# Fitting an antibody to an Hpt domain protein

How can an antibody cover exposed hydrophobic side chains while accommodating the charges beside them? That is the problem at this largely helical site on an Hpt domain protein from Pirellulaceae.

Target sequence: MNPTPNSLPDLRQLNQRLALHGVRVQAFLDGLTPRLDQLVRAVAEGNMAEVGRTSHFIHRCCDVYGYDDLAVKAGEVCQAAAACESMEVVGRKVVRLVGAFGRTSEGGQVTMAT

Starting antibody Fv: VH: QVQLQQSRAELARPGASVKMSCKASGYIPPVLFIQWVKQRPGQALEWIGYIVVQVNYAKNNQKFKDKATLTADKSSSTAYMQLSSLTSDDSAVYYCARQEGPNRYWGQGTTLTVSS VL: DIVLTQSPAILSVTPGDSVSLSCRASQSVSNYLHWYQQRSHESPRLLITYATSLASGIPSRFSGNGSGTDFTLNINSVETEDFGMYFCQQTYSSTLTFGGGTKLEIK

Computed backbone of the complex, before any changes:
């Protein structure tokens, strides 16, 4: 009798359980900080290839660690870049993503710098 | 066409505070990224921090955490930097800079002189 | 913080010489390295972005190469307007840093 595929744990669920540890949350935020900065600068420079690459990385990291709202917003940036939408449209989506990161910081400080 | 206009030179006494401005004009993109840089006479450039004007999202260099406060006014496309507890080491030219495409545009600089 | 070390501190040349300026990072910054020129009493001017990309309006005698930790700015046939200070900057980390600068001066 073959084991069913349903008995295998979802990799996403396993990673989400690991992300519930406070130390791992801080390491995640610290590791994303340079990428969010790079994303903002890439938008300002008009570098759509870099926008696509950096937003995809942010999307993957947020998805793995279970930050679903941030993952959705980063995915929207990545999809807009892949669809060759204007930098005006992409930039507005980046502002929403950056705003969501900023709301996680007390006192208006940079979320990426903690 | 893309311009940054910085506020006038400042003369201050030790222990005082000053607030400088950097107004963007021309095309204002959805991500208006304004950096601040310090340069003492004959010295290298020091990065103070940046702000994304549209969301008032700021990051300070930890060296300047207690010295510089970055704020912005979205409606006027203006970034502000307040320097507190001034000492003679704060005497410098302060630049703001923004990016448009492959170019970075710099303001003209604001000279701060702190003298007793 | 990522430390950028520029060498030499002073480079004395004659117009027409070709020169290379070094910037070394204390850890990898990938290609997130940019070069600036600053003439006396002027604002900085971007020359090279992302290690190798020439900024708009910059003469083709300027070029950049490198990645990771070792970067070079090249000036082919130095002109009199090229004398001044040159700085590198990294934008890889959350704390941006500049190099100490290289002064390019007439011999």
């Amino acid at each position: 009798m073959n084991p069913t595929p349903n008995s295998l744990p979802d990799l996403r669920q396993l990673n989400q359980r690991l992300a519930l540890h406070g130390v791992r949350v801080q390491a995640f935020l610290d590791g994303l900080t340079p990428r969010l900065d790079q994303l903002v600068r890439a938008v300002a420079e008009g570098n759509m290839a870099e926008v696509g690459r950096t937003s995809h990385f942010i999307h993957r990291c947020c998805d793995v660690y279970g930050y679903d709202d941030l993952a959705v917003k980063a995915g929207e940036v990545c999809q807009a870049a892949a669809a060759c939408e204007s930098m005006e449209v992409v930039g507005r989506k980046v502002v929403r993503l950056v705003g969501a990161f900023g709301r996680t910081s007390e006192g208006g400080q940079v979320t990426m710098a903690t | 066409q893309v311009q940054l206009q910085q506020s006038r030179a400042e003369l201050a006494r030790p222990g005082a505070s000053v607030k400088m401005s950097c107004k963007a004009s021309g095309y204002i993109p959805p991500v208006l990224f304004i950096q601040w840089v310090k340069q003492r006479p004959g010295q290298a450039l020091e990065w103070i921090g940046y702000i994304v004007v549209q969301v008032n999202y700021a990051k300070n260099n930890q060296k300047f955490k207690d010295k510089a406060t970055l704020t912005a006014d979205k409606s006027s496309s203006t970034a502000y930097m307040q320097l507190s507890s001034l000492t003679s080491d704060d005497s410098a030219v302060y630049y703001c800079a923004r990016q448009e495409g492959p170019n970075r545009y710099w303001g003209q600089g604001t000279t701060l002189t702190v003298s007793s | 913080d990522i430390v950028l070390t520029q060498s030499p501190a002073i480079l004395s040349v004659t117009p027409g010489d070709s020169v290379s300026l070094s910037c070394r990072a204390s850890q990898s910054v990938s290609n997130y390295l940019h070069w600036y020129q600053q003439r006396s009493h002027e604002s900085p001017r971007l020359l090279i972005t992302y290690a190798t990309s020439l900024a708009s309006g910059i003469p083709s005698r300027f070029s950049g190469n490198g990645s990771g930790t070792d970067f070079t700015l090249n000036i082919n046939s130095v002109e009199t307007e090229d004398f001044g200070m040159y700085f590198c900057q990294q934008t890889y980390s959350s704390t941006l840093t500049f190099g100490g600068g290289t002064k390019l001066e007439i011999k």

All structures and binding outcomes here come from computation, with nothing tested experimentally. Numbering runs sequentially along each chain rather than following an antibody scheme.

Initially, heavy-chain loops cover target V40, V43, V95 and V98, while polar groups meet target D37, R41, E45 and E88. Each mutant is made from, and compared with, the incumbent, the best design so far.

## Heavy-chain E100D + light-chain Y92S

What comes of shortening a side chain in each CDR3?

A predicted gain makes this mutant the incumbent. Either acid only grazes target A44, while light-chain S92 loses tyrosine's backbone hydrogen bond to target Q38 and just brushes R41. These contacts leave the gain unexplained.

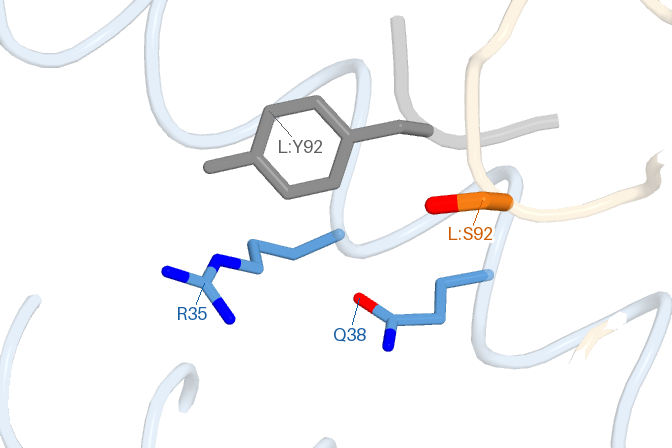
Light-chain Y92S is shown near target R35 and Q38, with the old side chain gray, the new orange and target residues blue. Each close-up shows one of several predicted models, with close polar atoms joined by dashes; the text counts only contacts that most of the models share.

## Heavy-chain V31T + Y50P

How do threonine in CDR-H1 and proline in CDR-H2 fare?

They are predicted to destabilize the complex greatly. Valine lay against target V43 and G91, and tyrosine hydrogen-bonded to target D37 and touched V40. The mutant cannot be placed reliably, so its contacts are unknown.

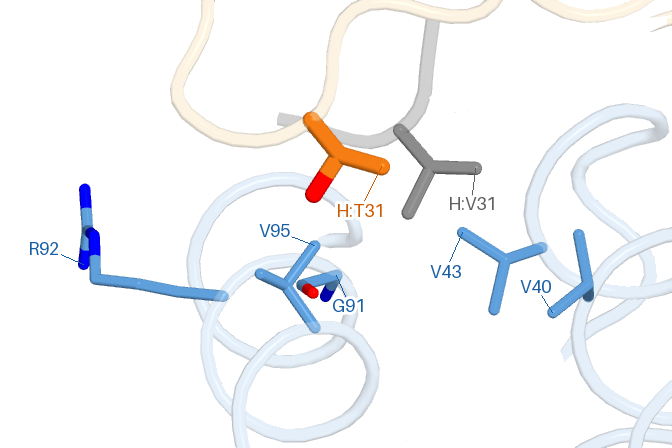
Heavy-chain V31T is shown with target V40, V43 and G91.

## Light-chain S92W

Does tryptophan suit this CDR-L3 position?

It is expected to hurt. Unlike serine, it contacts target R35 and Q38, including through backbone hydrogen bonds. However, hydrogen bonds from heavy-chain Y57 to target D37 and light-chain S93 to target R41 disappear, suggesting that the bulk disturbs other interactions.

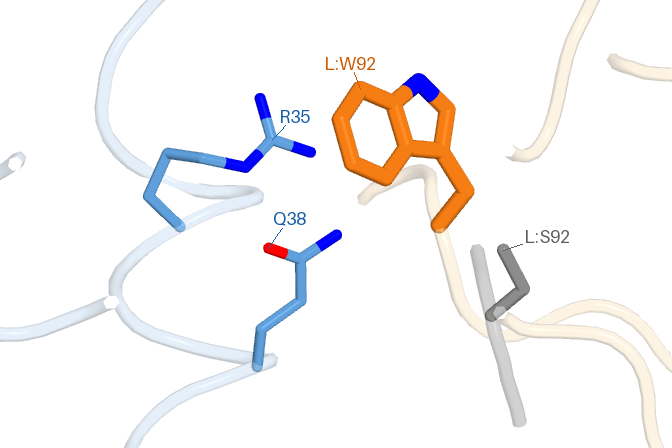
Light-chain S92W appears beside target R35 and Q38.

## Light-chain Y50R

What does a positive charge in CDR-L2 do?

Predicted stability hardly moves. Tyrosine hydrogen-bonded to target E45, whereas arginine only skims it, forming no salt bridge. A new hydrogen bond from light-chain T91 to that glutamate may compensate. The incumbent stays.

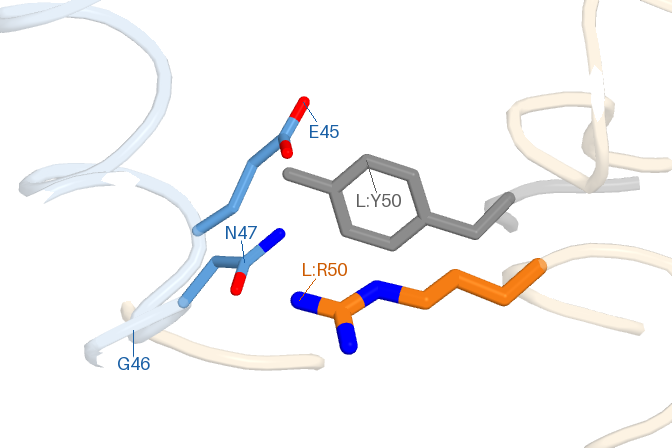
Light-chain Y50R is drawn with target E45, G46 and N47.

## Light-chain H34K + S94W

What if CDR-L1 takes lysine and CDR-L3 tryptophan?

The predicted loss is large. Lysine adds a salt bridge to target E45 where histidine had no steady partner, but light-chain Y50 stops resting against that glutamate. Tryptophan touches target D37 without serine's hydrogen bond, perhaps leaving the carboxylate poorly satisfied.

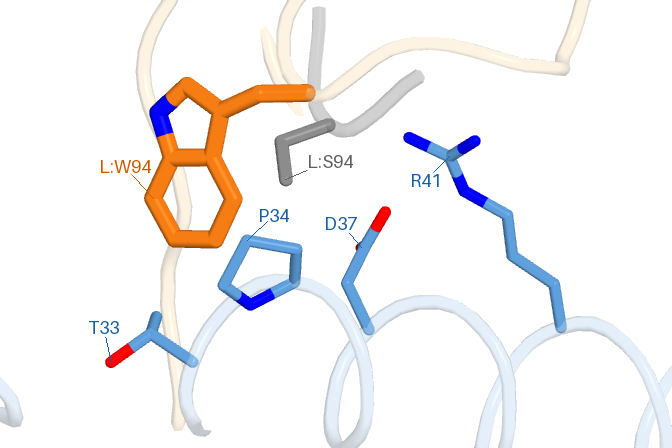
Light-chain S94W appears with target P34, D37 and R41.

## Heavy-chain F33L + light-chain T91S

How do smaller residues in CDR-H1 and CDR-L3 compare?

The pair is predicted to stabilize the complex and is carried forward. Leucine keeps phenylalanine's contacts with target R41 and A44 and adds V40, while light-chain position 91 remains marginal. Leucine may fit the helix better, though neither mutation is tested alone.

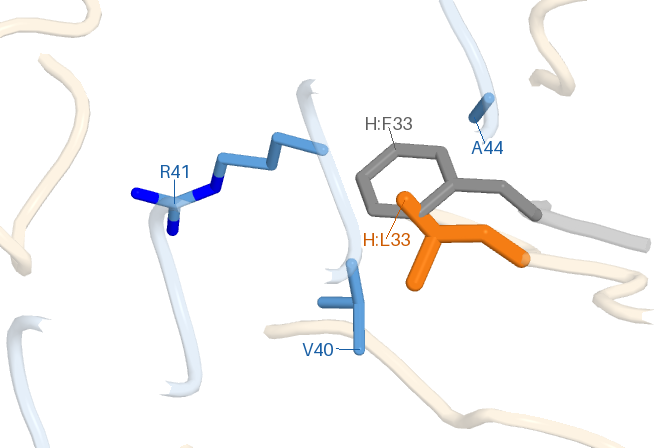
Heavy-chain F33L is shown with target V40, R41 and A44.

## Heavy-chain Y50P + light-chain Y32D

What follows from replacing tyrosines in CDR-H2 and CDR-L1?

A predicted loss results. The heavy-chain tyrosine hydrogen-bonded to target D37 and the light-chain one to target E50, and neither replacement keeps a steady contact. Both mutants containing this proline fare poorly, hinting that heavy-chain Y50 matters.

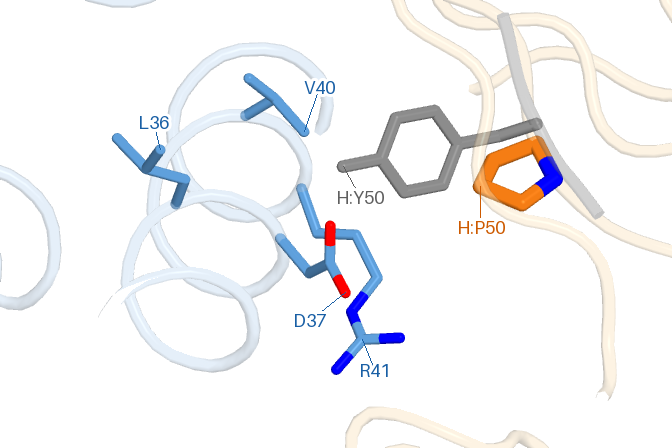
Heavy-chain Y50P appears near target D37 and V40.

## Heavy-chain V31F

How does an aromatic ring fare here in CDR-H1?

The prediction is essentially unchanged, so valine stays. Phenylalanine additionally reaches target V40, A44 and V95, but heavy-chain P30 loses target G91 and heavy-chain L33 loses target R41. These changes may cancel.

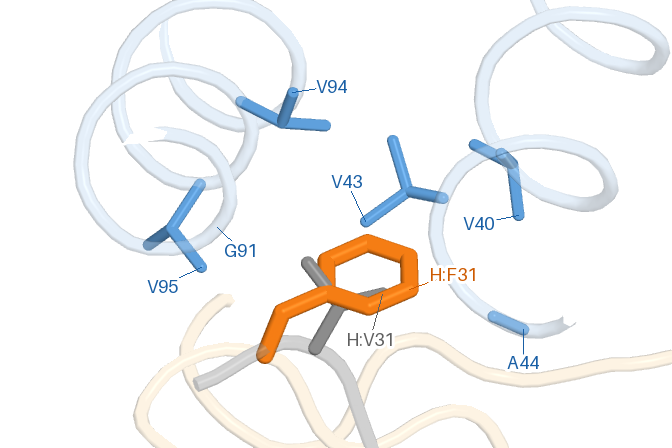
Heavy-chain V31F is drawn among target V40, V43, V94 and V95.

## Heavy-chain K59N + Q99V

What if CDR-H2 loses a charge and CDR-H3 an amide?

The mutant is predicted to be about as stable and is not kept. The pose shifts, and asparagine hydrogen-bonds to target D37, possibly substituting for lysine's salt bridge. Valine, like glutamine, rests against target A44 and E45.

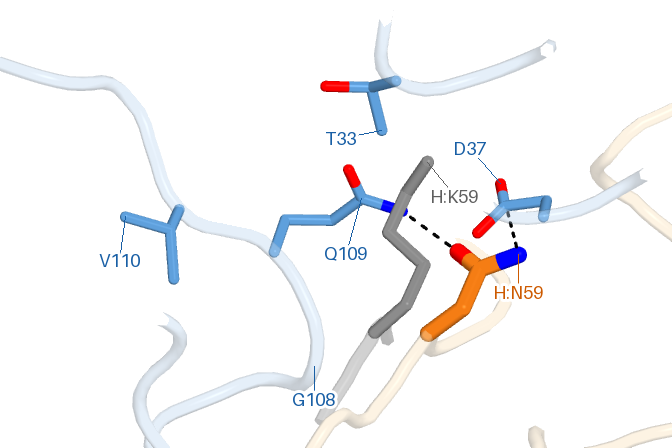
Heavy-chain K59N is shown near target T33 and D37.

## Heavy-chain V55M + light-chain Y50D

Do methionine in CDR-H2 and aspartate in CDR-L2 suit the site?

They are expected to hurt badly. Methionine keeps target V98 and trades G99 for V95, while heavy-chain Y27 loses its hydrogen bond to target E88. Aspartate gives up tyrosine's hydrogen bonds to target E45 and N47 and may repel the glutamate.

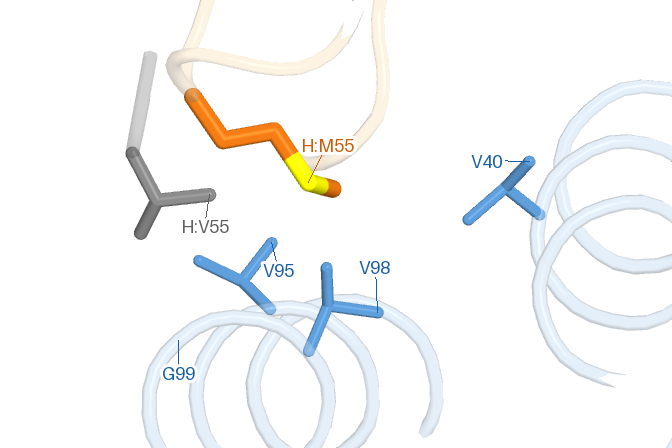
Heavy-chain V55M appears with target V95, V98 and G99.

## Heavy-chain G101Y + light-chain Y32I

What happens when CDR-H3 gains a tyrosine and CDR-L1 loses one?

The exchange is predicted to destabilize the complex. The new tyrosine retains glycine's backbone hydrogen bond to target A44 and adds contact with E45 and G46. Isoleucine forfeits the hydrogen bond to target E50, and lost heavy-chain packing elsewhere may also contribute.

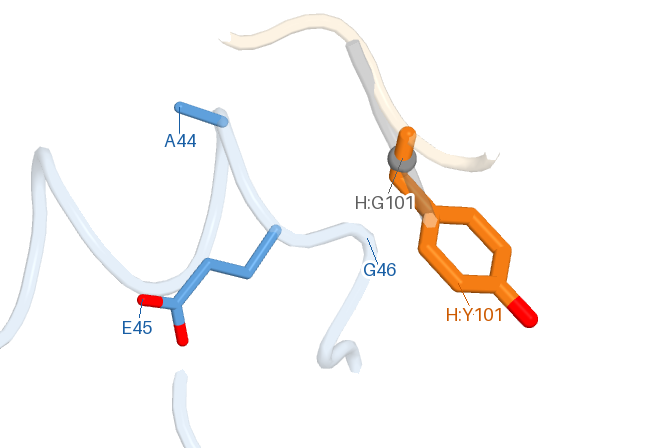
Heavy-chain G101Y is shown beside target A44, E45 and G46.

## Heavy-chain P30G + G101S

What do glycine in CDR-H1 and serine in CDR-H3 bring?

They bring a large predicted loss. Proline's packing against target E88, G91 and R92 fades to glancing contact, and glycine may loosen the loop. Serine hydrogen-bonds to the backbone of target E45, but the backbone bond to target A44 disappears.

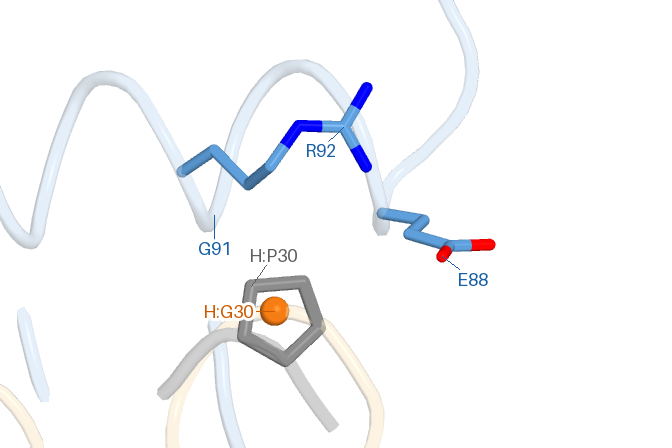
Heavy-chain P30G is drawn with target E88, G91 and R92.

## Heavy-chain V52I + A58T

How does CDR-H2 respond to slightly larger side chains?

Strong destabilization is predicted. Isoleucine keeps target V40 and adds V98, while threonine loses alanine's faint touch on target A113. Heavy-chain L33 loses target R41 and A44, and heavy-chain V55 loses target V98, suggesting crowding.

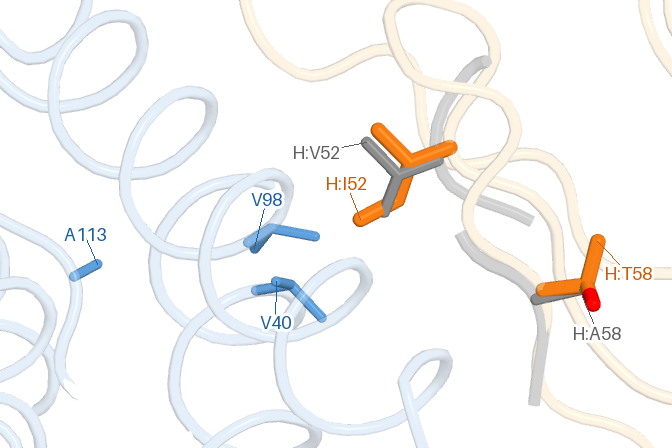
Heavy-chain V52I + A58T appears with target V40, V98 and A113.

## Light-chain Y50A

What does removing the CDR-L2 ring do?

It is predicted to be roughly neutral, and the incumbent stands. Alanine loses tyrosine's hydrogen bonds to target E45 and N47. Together with the arginine mutant, this suggests those bonds contribute little net stability.

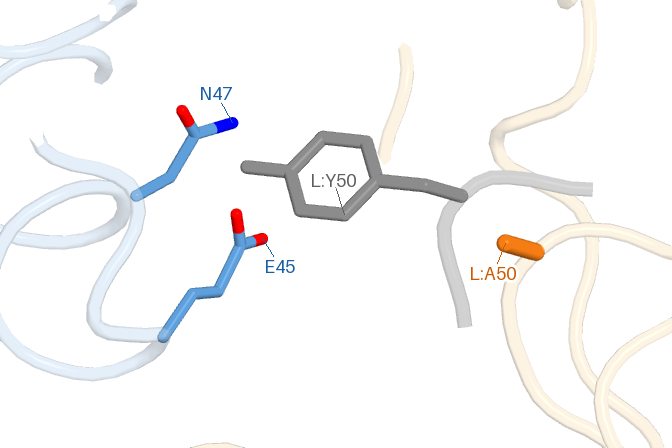
Light-chain Y50A is shown near target E45 and N47.

## Heavy-chain K59I + light-chain H34D

How do isoleucine in CDR-H2 and aspartate in CDR-L1 fare?

The pair is expected to hurt. Light-chain position 34 has no steady contact before or after. Isoleucine touches target D37 but, unlike lysine or asparagine, offers it no polar partner, a plausible cost.

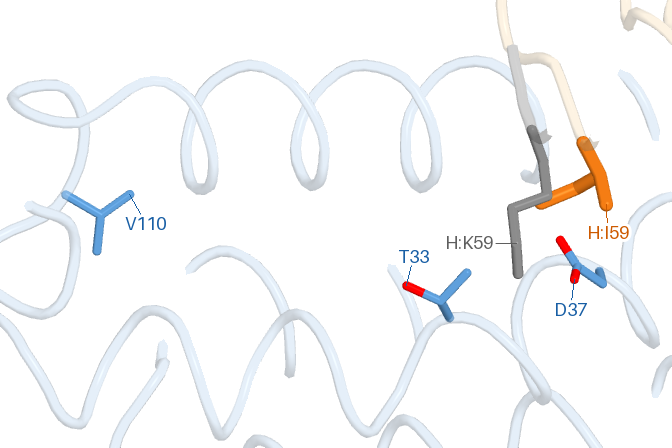
Heavy-chain K59I is drawn with target T33, D37 and V110.

## Heavy-chain G101N + light-chain S91V

What comes of enlarging a residue in each CDR3?

The result is a predicted loss. Valine gains a backbone hydrogen bond to target R41, but asparagine loses glycine's bond to target A44 and only grazes E45 and G46. Glycine may suit this loop's shape better.

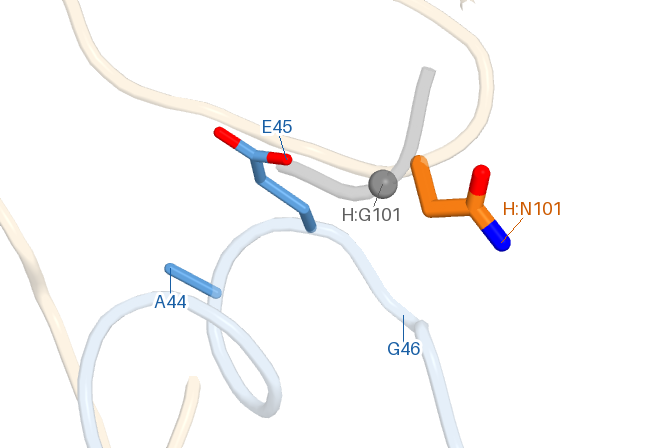
Heavy-chain G101N appears beside target A44, E45 and G46.

## Heavy-chain Q54N + light-chain S94Y

What if a CDR-H2 amide shortens and CDR-L3 gains a ring?

This is predicted to destabilize the complex substantially. Asparagine loses glutamine's contact with target V95. Tyrosine lies against target P34 and D37 and keeps the backbone bond to R41, but, like tryptophan earlier, loses serine's potentially important hydrogen bond to D37.

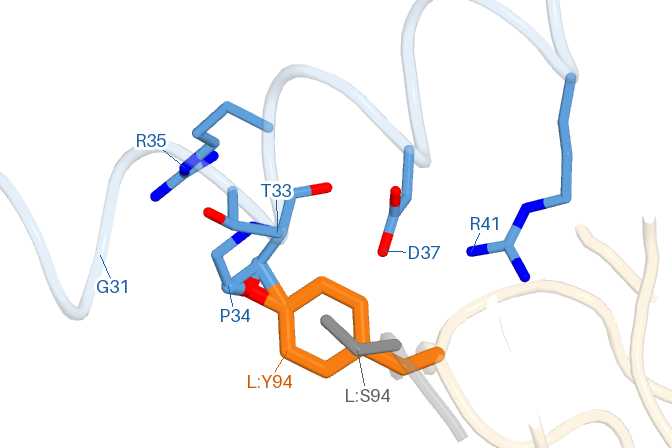
Light-chain S94Y is shown with target P34, D37 and R41.

## Heavy-chain V55A

Does alanine suit this CDR-H2 position?

It is expected to help, and the mutation is kept. Alanine retains target V98 but loses G99. Light-chain S94 gains packing against target D37, while light-chain Y32 loses its hydrogen bond to target E50. Less bulk may let the interface settle better, though the contacts do not establish this.

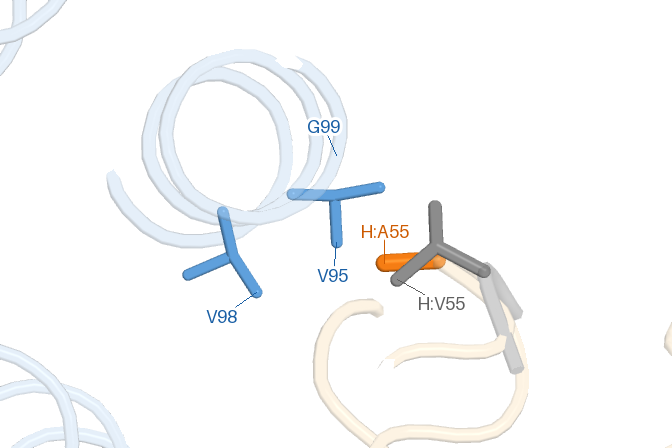
Heavy-chain V55A is drawn near target V95, V98 and G99.

## Heavy-chain F33L + V55A + E100D with light-chain T91S + Y92S

The best design carries these mutations and is predicted to form a far more stable complex than the starting antibody, with a confidently modelled interface.

Final sequence: VH: QVQLQQSRAELARPGASVKMSCKASGYIPPVLLIQWVKQRPGQALEWIGYIVVQANYAKNNQKFKDKATLTADKSSSTAYMQLSSLTSDDSAVYYCARQDGPNRYWGQGTTLTVSS VL: DIVLTQSPAILSVTPGDSVSLSCRASQSVSNYLHWYQQRSHESPRLLITYATSLASGIPSRFSGNGSGTDFTLNINSVETEDFGMYFCQQSSSSTLTFGGGTKLEIK

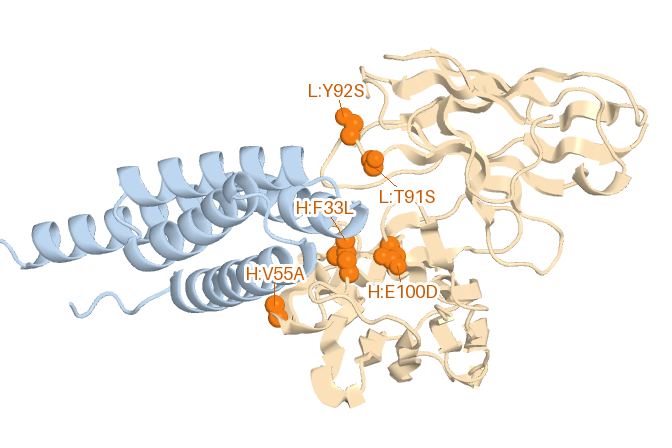
The final complex shows the target in pale blue, the antibody in pale orange and mutated side chains as orange spheres.

The predictions favor compact hydrophobic side chains against the target's helices: heavy-chain P30 and V31 near target G91, heavy-chain L33 and V52 on target V40, and heavy-chain A55 on target V98, which aromatic heavy-chain Y57 also covers. Of the retained mutations, only heavy-chain V55A shows its predicted benefit in isolation.

They also favor polar partners for target D37, supplied by heavy-chain Y50 and K59 and light-chain S94. Heavy-chain Y27 hydrogen-bonds to target E88, while backbone bonds link heavy-chain G101 to target A44 and light-chain S93 and S94 to target R41. Light-chain position 50 is more permissive, accepting alanine or arginine.

The predictions argue against tryptophan at light-chain position 92. On evidence from paired mutations only, they also discourage aromatics at light-chain 94, aspartate near target E45, extra bulk at heavy-chain 52, 55 or 101, and removing the rings of heavy-chain P30 or Y50. A new contact is best judged alongside the contacts it displaces.